# Tuning a nanobody against an M67 family peptidase

The starting design is a 121-residue nanobody that reaches its target, an M67 family peptidase from the TACK group of archaea, mainly through CDR2 and CDR3. All structures and binding effects described here are computed, and none has been measured.

Target sequence: MRSRLRISSRILREIVHDSLAEDREVCGFLLGVVDNDDFKVVELYKVENVSAVSQARFEMDPRRVYEAHKYAERLGLEVIGIYHSHPGPPTPSIVDLEGMKHWPLVWLILSSIDGSIAAYVMKDGSIRELEVLLE

Starting nanobody: QVQLQESGGGLVQAGGSLRLSCAASRSISRFNSMNWYRQPPGMQRELVATILSIGLPWYADSVKGRFTISRDRARNTVYLQMNSLKPEDTGVYYCNARETNRRTPTFDDYWGQGTQVTVSS

The predicted pose of the binder on its target:
């Protein structure tokens, strides 16, 4: 059985809208809860668009990661993943694949072309696609 | 090799409604997204609405609240219900489907031939 990423229509619509409406690619953290292989997104921690660096490197900045964890803790949530967009299909870039080795959380990737999505996790050294379920 | 065929275009008075259909030659469940674009006279083609493989729709601001994208997976068909039509909605409407290319990190795009929508005042 595939692992699942549960996300509300409200939250996903917000990410998709930002990805299609902004001149720059979007990124941020997924905050929520984990139950076995079931990841539930409860809130976003949006990261301000920084045009000079790749979103994956920017999201893996220790300061950004620390701030996201502090914010999640105040809400009683965990940092369960990251999200960002690409100007192409929603597949991991080379940089994303490297990040997944060090940050084995959920990676929700969007296309800034049409808002299409896919979610991934690194498990046992191999990439696995998650089923995305709308709630 | 995916073929898309639009239908349902025509001439309509402002304030009226039309329903466009896009029949696909293969299962629409395999595409990352299915989209409606339009090309107004003398202008560039623009994205109007999208429906993601998971069923989430998106709309351009100019049509939000008036247009509805939907799909019938059993019939491999995507629809665009267009209500409260305005003269500025006039143009050729194109159905588009996207899937990730199997060999490269790019999309394969499939396009219909287009259907004319003309909204008169």
């Amino acid at each position: 059985m595939r692992s699942r990423l549960r996300i509300s229509s409200r939250i996903l619509r917000e990410i998709v809208h930002d990805s299609l409406a902004e001149d720059r690619e979007v990124c941020g953290f997924l905050l929520g809860v984990v139950d076995n292989d079931d990841f539930k997104v409860v809130e976003l921690y949006k990261v301000e668009n920084v045009s000079a660096v790749s979103q994956a490197r920017f999201e893996m900045d220790p300061r950004r990661v620390y701030e996201a964890h502090k914010y999640a803790e105040r809400l009683g949530l965990e940092v369960i993943g990251i999200y960002h967009s690409h100007p192409g299909p929603p597949t991991p870039s080379i940089v994303d694949l490297e990040g997944m080795k060090h940050w084995p959380l959920v990676w929700l990737i969007l296309s800034s072309i049409d808002g299409s999505i896919a979610a991934y996790v690194m498990k046992d050294g191999s990439i696995r696609e998650l089923e995305v379920l709308l709630e | 090799q995916v073929q898309l065929q639009e239908s349902g275009g025509g001439l309509v008075q402002a304030g009226g409604s039309l329903r466009l259909s896009c029949a696909a030659s293969r299962s629409i469940s395999r595409f990352n997204s299915m989209n409606w674009y339009r090309q107004p006279p003398g202008m560039q083609r623009e994205l109007v609405a999208t429906i993601l493989s998971i069923g989430l729709p998106w709309y351009a601001d100019s049509v939000k609240g008036r247009f509805t994208i939907s799909r019938d997976r059993a019939r491999n068909t995507v629809y665009l219900q267009m209500n409260s039509l305005k003269p500025e909605d006039t143009g050729v409407y194109y159905c588009n489907a996207r899937e990730t290319n199997r060999r490269t990190p790019t999309f394969d795009d499939y396009w219909g031939q287009g259907t004319q929508v003309t909204v008169s005042s």

Numbering runs sequentially along each chain, without an antibody scheme. In CDR2, L52, I54, L56 and W58 cover a target helix spanning S9 to L20 and neighboring strands. In CDR3, F107 rests on the target loop G88 to P90, while R98 forms a salt bridge with target D114, which also hydrogen-bonds to S33 of CDR1. Each candidate makes one substitution in the working design, the best one so far.

## Around the target's P89 and D114 loops

It seems from the prediction that F107W favors binding. Tryptophan touches the same target residues as phenylalanine (G88, P89, P90, S111 and I113), but its larger ring system may cover them more fully. Nearby contacts also shift, with binder T50 gaining a hydrogen bond to the backbone of target D114. This candidate becomes the working design.

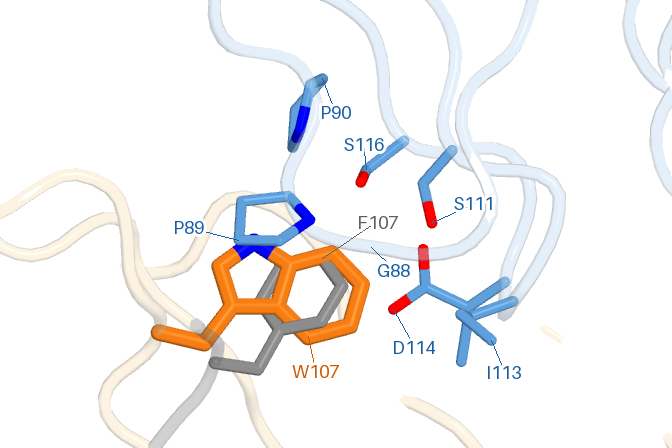
F107W beside target G88 to P90, S111 and I113, with the old side chain gray, the new one orange and target residues blue. Throughout, dashed lines are the polar contacts of just the one model drawn; the text goes by what most predictions agree on, which may be fewer bonds.

The L52V candidate is predicted to bind much less tightly than the working design. Leucine lies against target G115 and S116, whereas the shorter valine reaches only S116, and binder W58 loses its hold on target H17. A glycine has no side chain to meet a partner halfway, so reach may matter here.

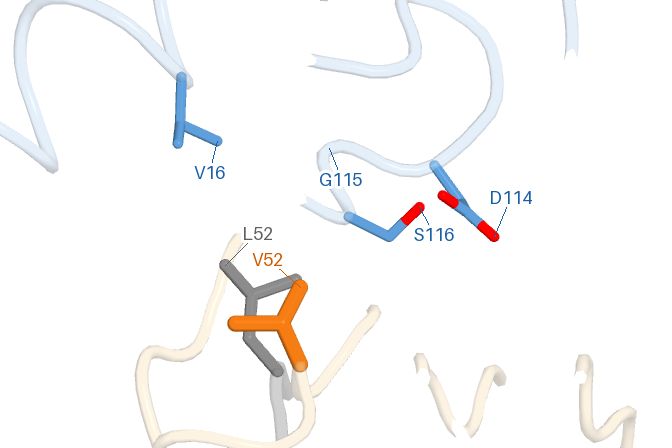
L52V near target V16, G115 and S116.

Versus the working design, N35R is expected to be a far weaker binder. Asparagine only grazes target D114, and with arginine no reliable binding arrangement emerges. An extra positive charge beside an aspartate looks attractive, but there may be no room for so long a side chain.

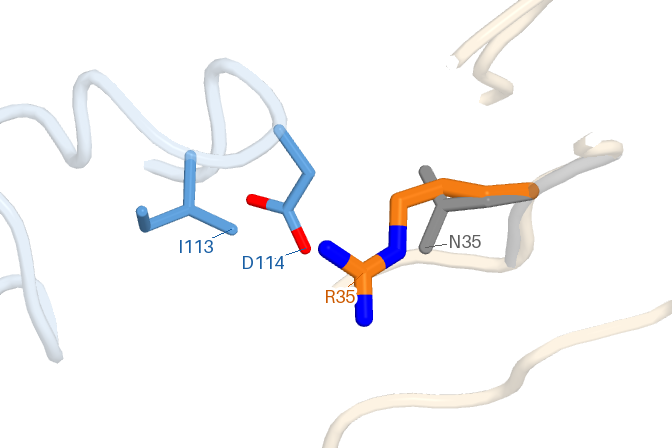
N35R laid onto the earlier design's pose, beside target I113 and D114.

With W58L in place, predicted binding is worse. Tryptophan spans V16, H17 and L20 on the target helix and hydrogen-bonds to H17, while leucine keeps only V16. Binder T50 also loses its bond to target D114. Small gains elsewhere apparently cannot replace the broad ring.

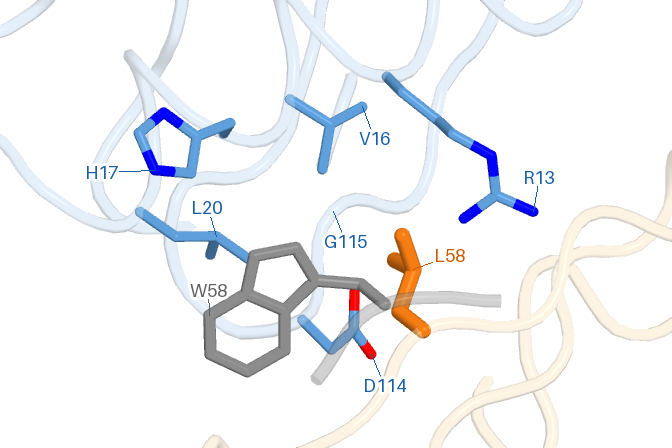
W58L against target V16, H17 and L20.

W107L appears strongly unfavorable to binding in the model. Leucine retains target G88, P89 and I113 but gives up P90 and S111, and the bond from binder T50 again disappears. Aromatic rings stack well on prolines, which may explain why both phenylalanine and tryptophan suit this patch better.

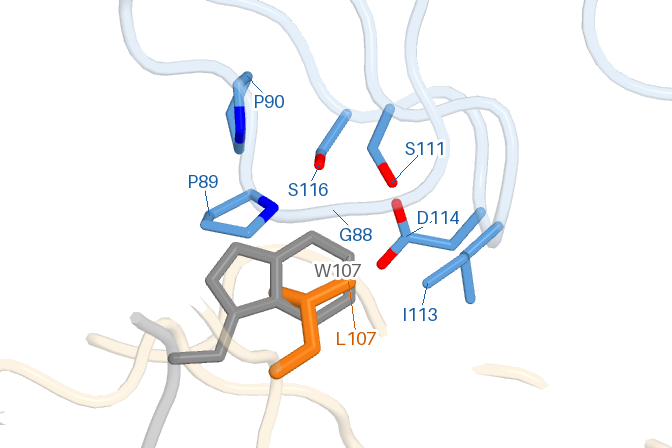
W107L beside target G88 to P90, S111 and I113.

The R98K candidate is computed to bind far less tightly. Lysine keeps the positive charge and still touches target D114, but the salt bridge is gone. Arginine's longer reach and flat guanidinium group probably meet the carboxylate in a way lysine cannot.

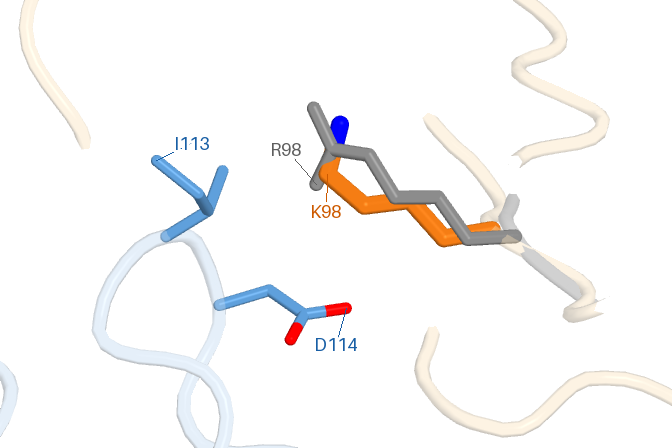
R98K next to target I113 and D114.

## The target helix and the rim near T91

Compared with the working design, L56Q is predicted to be much the weaker binder. Leucine nestles among target S9, L12, R13 and L134. With glutamine the nanobody adopts a different pose, in which the new side chain hydrogen-bonds to the backbone of target I117. The polar amide likely removes a hydrophobic anchor for the original placement.

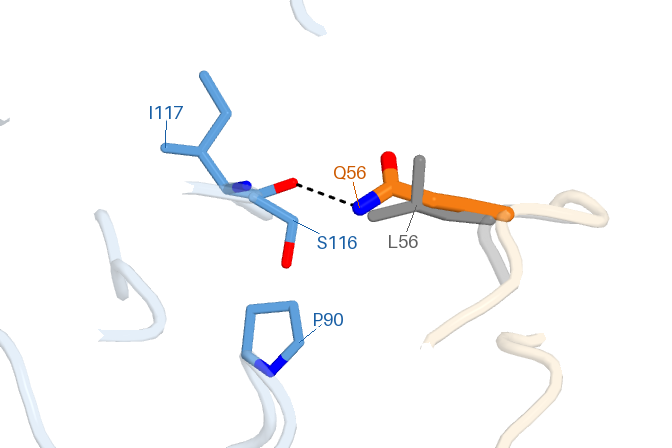
L56Q near target P90, S116 and I117, with the old binder laid onto the new pose.

With P105L, the nanobody plausibly binds better, according to the prediction. Proline merely brushes target P89 and T91. Leucine packs against target T91 and I127, and its backbone hydrogen-bonds to T91. Replacing proline frees a backbone NH and relaxes the loop's constraints, which may help it settle. Although binder W58 loses target H17 and L47 loses target L20, the working design now carries F107W+P105L.

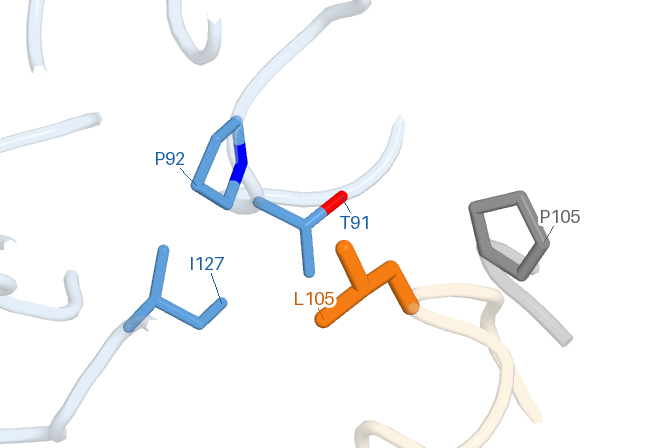
P105L beside target T91, P92 and I127.

## The D114 loop and the CDR2 surface

N35R, tried in this new background, again seems strongly unfavorable to predicted binding. Asparagine now packs against target D114 and hydrogen-bonds to it, while arginine once more yields no dependable pose. With binder S33, T50 and R98 also gathered around that aspartate, crowding is a reasonable explanation.

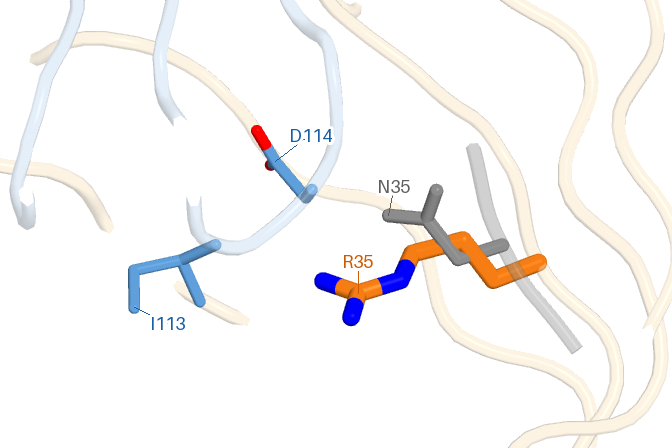
N35R beside target I113 and D114.

The L56F candidate is predicted to bind about as tightly as the working design. Leucine here touches target L12 and R13, and phenylalanine adds V16 and L134. Taken with the glutamine result, this suggests that the site needs hydrophobic character but does not reward extra bulk. Leucine stays.

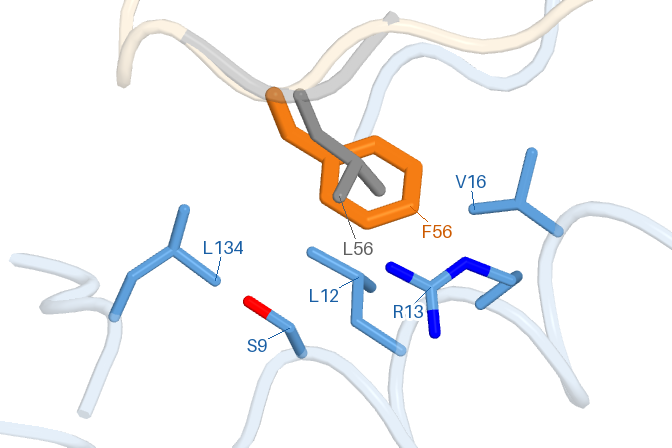
L56F among target L12, R13, V16 and L134.

Versus the working design, L52M is probably the weaker binder in the model. Methionine keeps target G115 and S116 and extends to V16 and I117, yet binder N35 loses its hydrogen bond to target D114. Since valine also fares poorly, this spot seems to need leucine's particular length and shape.

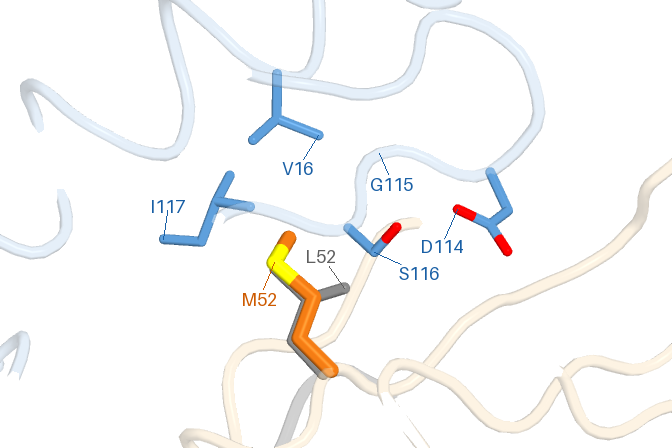
L52M near target V16 and G115 to I117.

## The T91 rim and the CDR2 hydrophobic patch

With L105R in place, expected binding is about the same. Arginine still packs on target T91 but loses both I127 and the backbone hydrogen bond. Those two contacts therefore do not readily explain the earlier gain, which may come from removing proline or from leaning a longer side chain on T91. The working design keeps leucine.

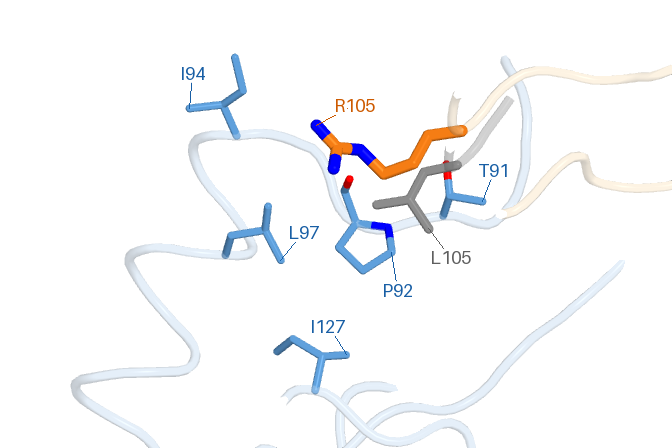
L105R near target T91, P92 and I127.

W58Y seems, by prediction, to be unfavorable to binding. Tryptophan in this design touches only target L20, while tyrosine touches both H17 and L20, so the contacts do not explain the loss. As with leucine, the smaller side chain may simply cover the helix less well.

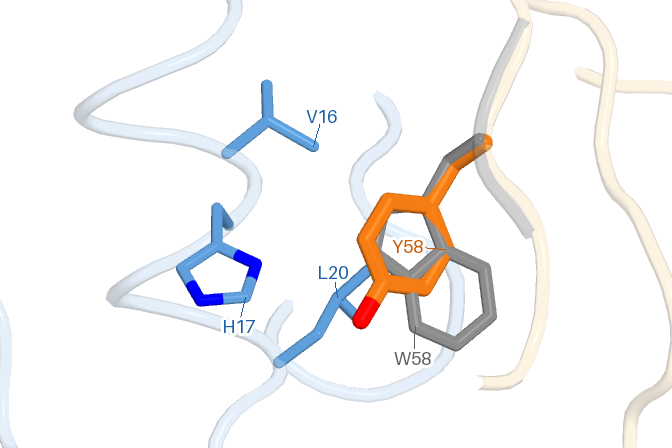
W58Y against target V16, H17 and L20.

The I54E candidate is computed to bind far less tightly. Isoleucine packs on target V132 and L134, whereas the glutamate version finds no convincing pose. Pressing a carboxylate onto this nonpolar patch would likely strip away its water without supplying a polar partner.

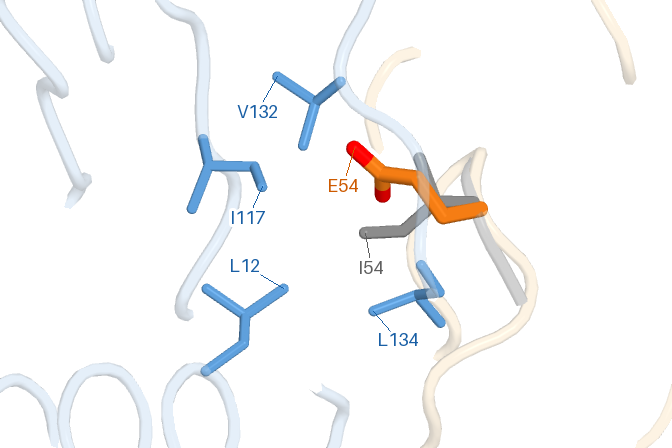
I54E laid onto the earlier design's pose, among target L12, I117, V132 and L134.

Against the working design, I54M is predicted to be an equally good binder. Methionine keeps target V132 and L134 and adds L12 and I117, while binder L56 picks up target L134. The patch apparently accepts either nonpolar side chain, and the wider reach brings no clear benefit. Isoleucine is retained.

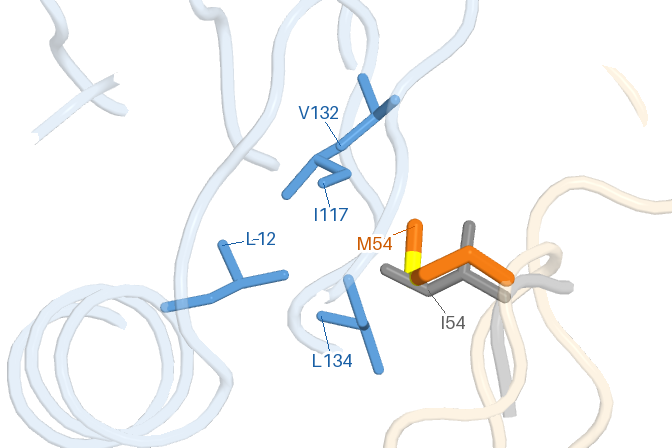
I54M among target L12, I117, V132 and L134.

## What the target asks of a binder

The best design overall is F107W+P105L. It is predicted to bind better than the starting nanobody, with moderate confidence in the modelled interface.

Final nanobody: QVQLQESGGGLVQAGGSLRLSCAASRSISRFNSMNWYRQPPGMQRELVATILSIGLPWYADSVKGRFTISRDRARNTVYLQMNSLKPEDTGVYYCNARETNRRTLTWDDYWGQGTQVTVSS

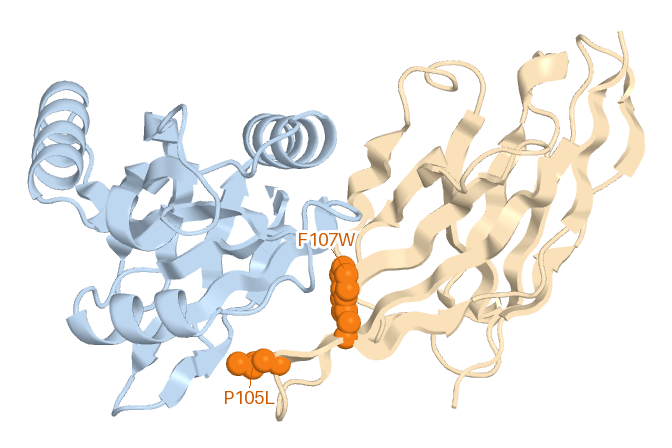
The whole final complex, with the target pale blue, the binder pale orange and the changed side chains as orange spheres.

The predictions favor a tight polar network around target D114, supplied by binder S33, N35, T50 and R98. Position 98 prefers arginine to lysine, while position 35 does far better with compact asparagine than with arginine. Beside this network, the target's G88 to P90 loop and I113 favor a large aromatic at binder position 107, with tryptophan the best tried. Near target T91, binder position 105 takes leucine or arginine about equally, and leucine improves on proline. Binder R102 also pairs with target E129 while lying near the like-charged target R2, but no candidate tests its value.

Along CDR2, the predictions favor a hydrophobic surface. Binder positions 52 and 58 are selective, preferring leucine over target G115 and S116 and tryptophan against target L20. Positions 54 and 56 are more forgiving, accepting isoleucine or methionine and leucine or phenylalanine, respectively. The changes to avoid are polar or charged groups at those two sites, smaller replacements for either interface tryptophan, and side chains chosen only because they touch more of the target.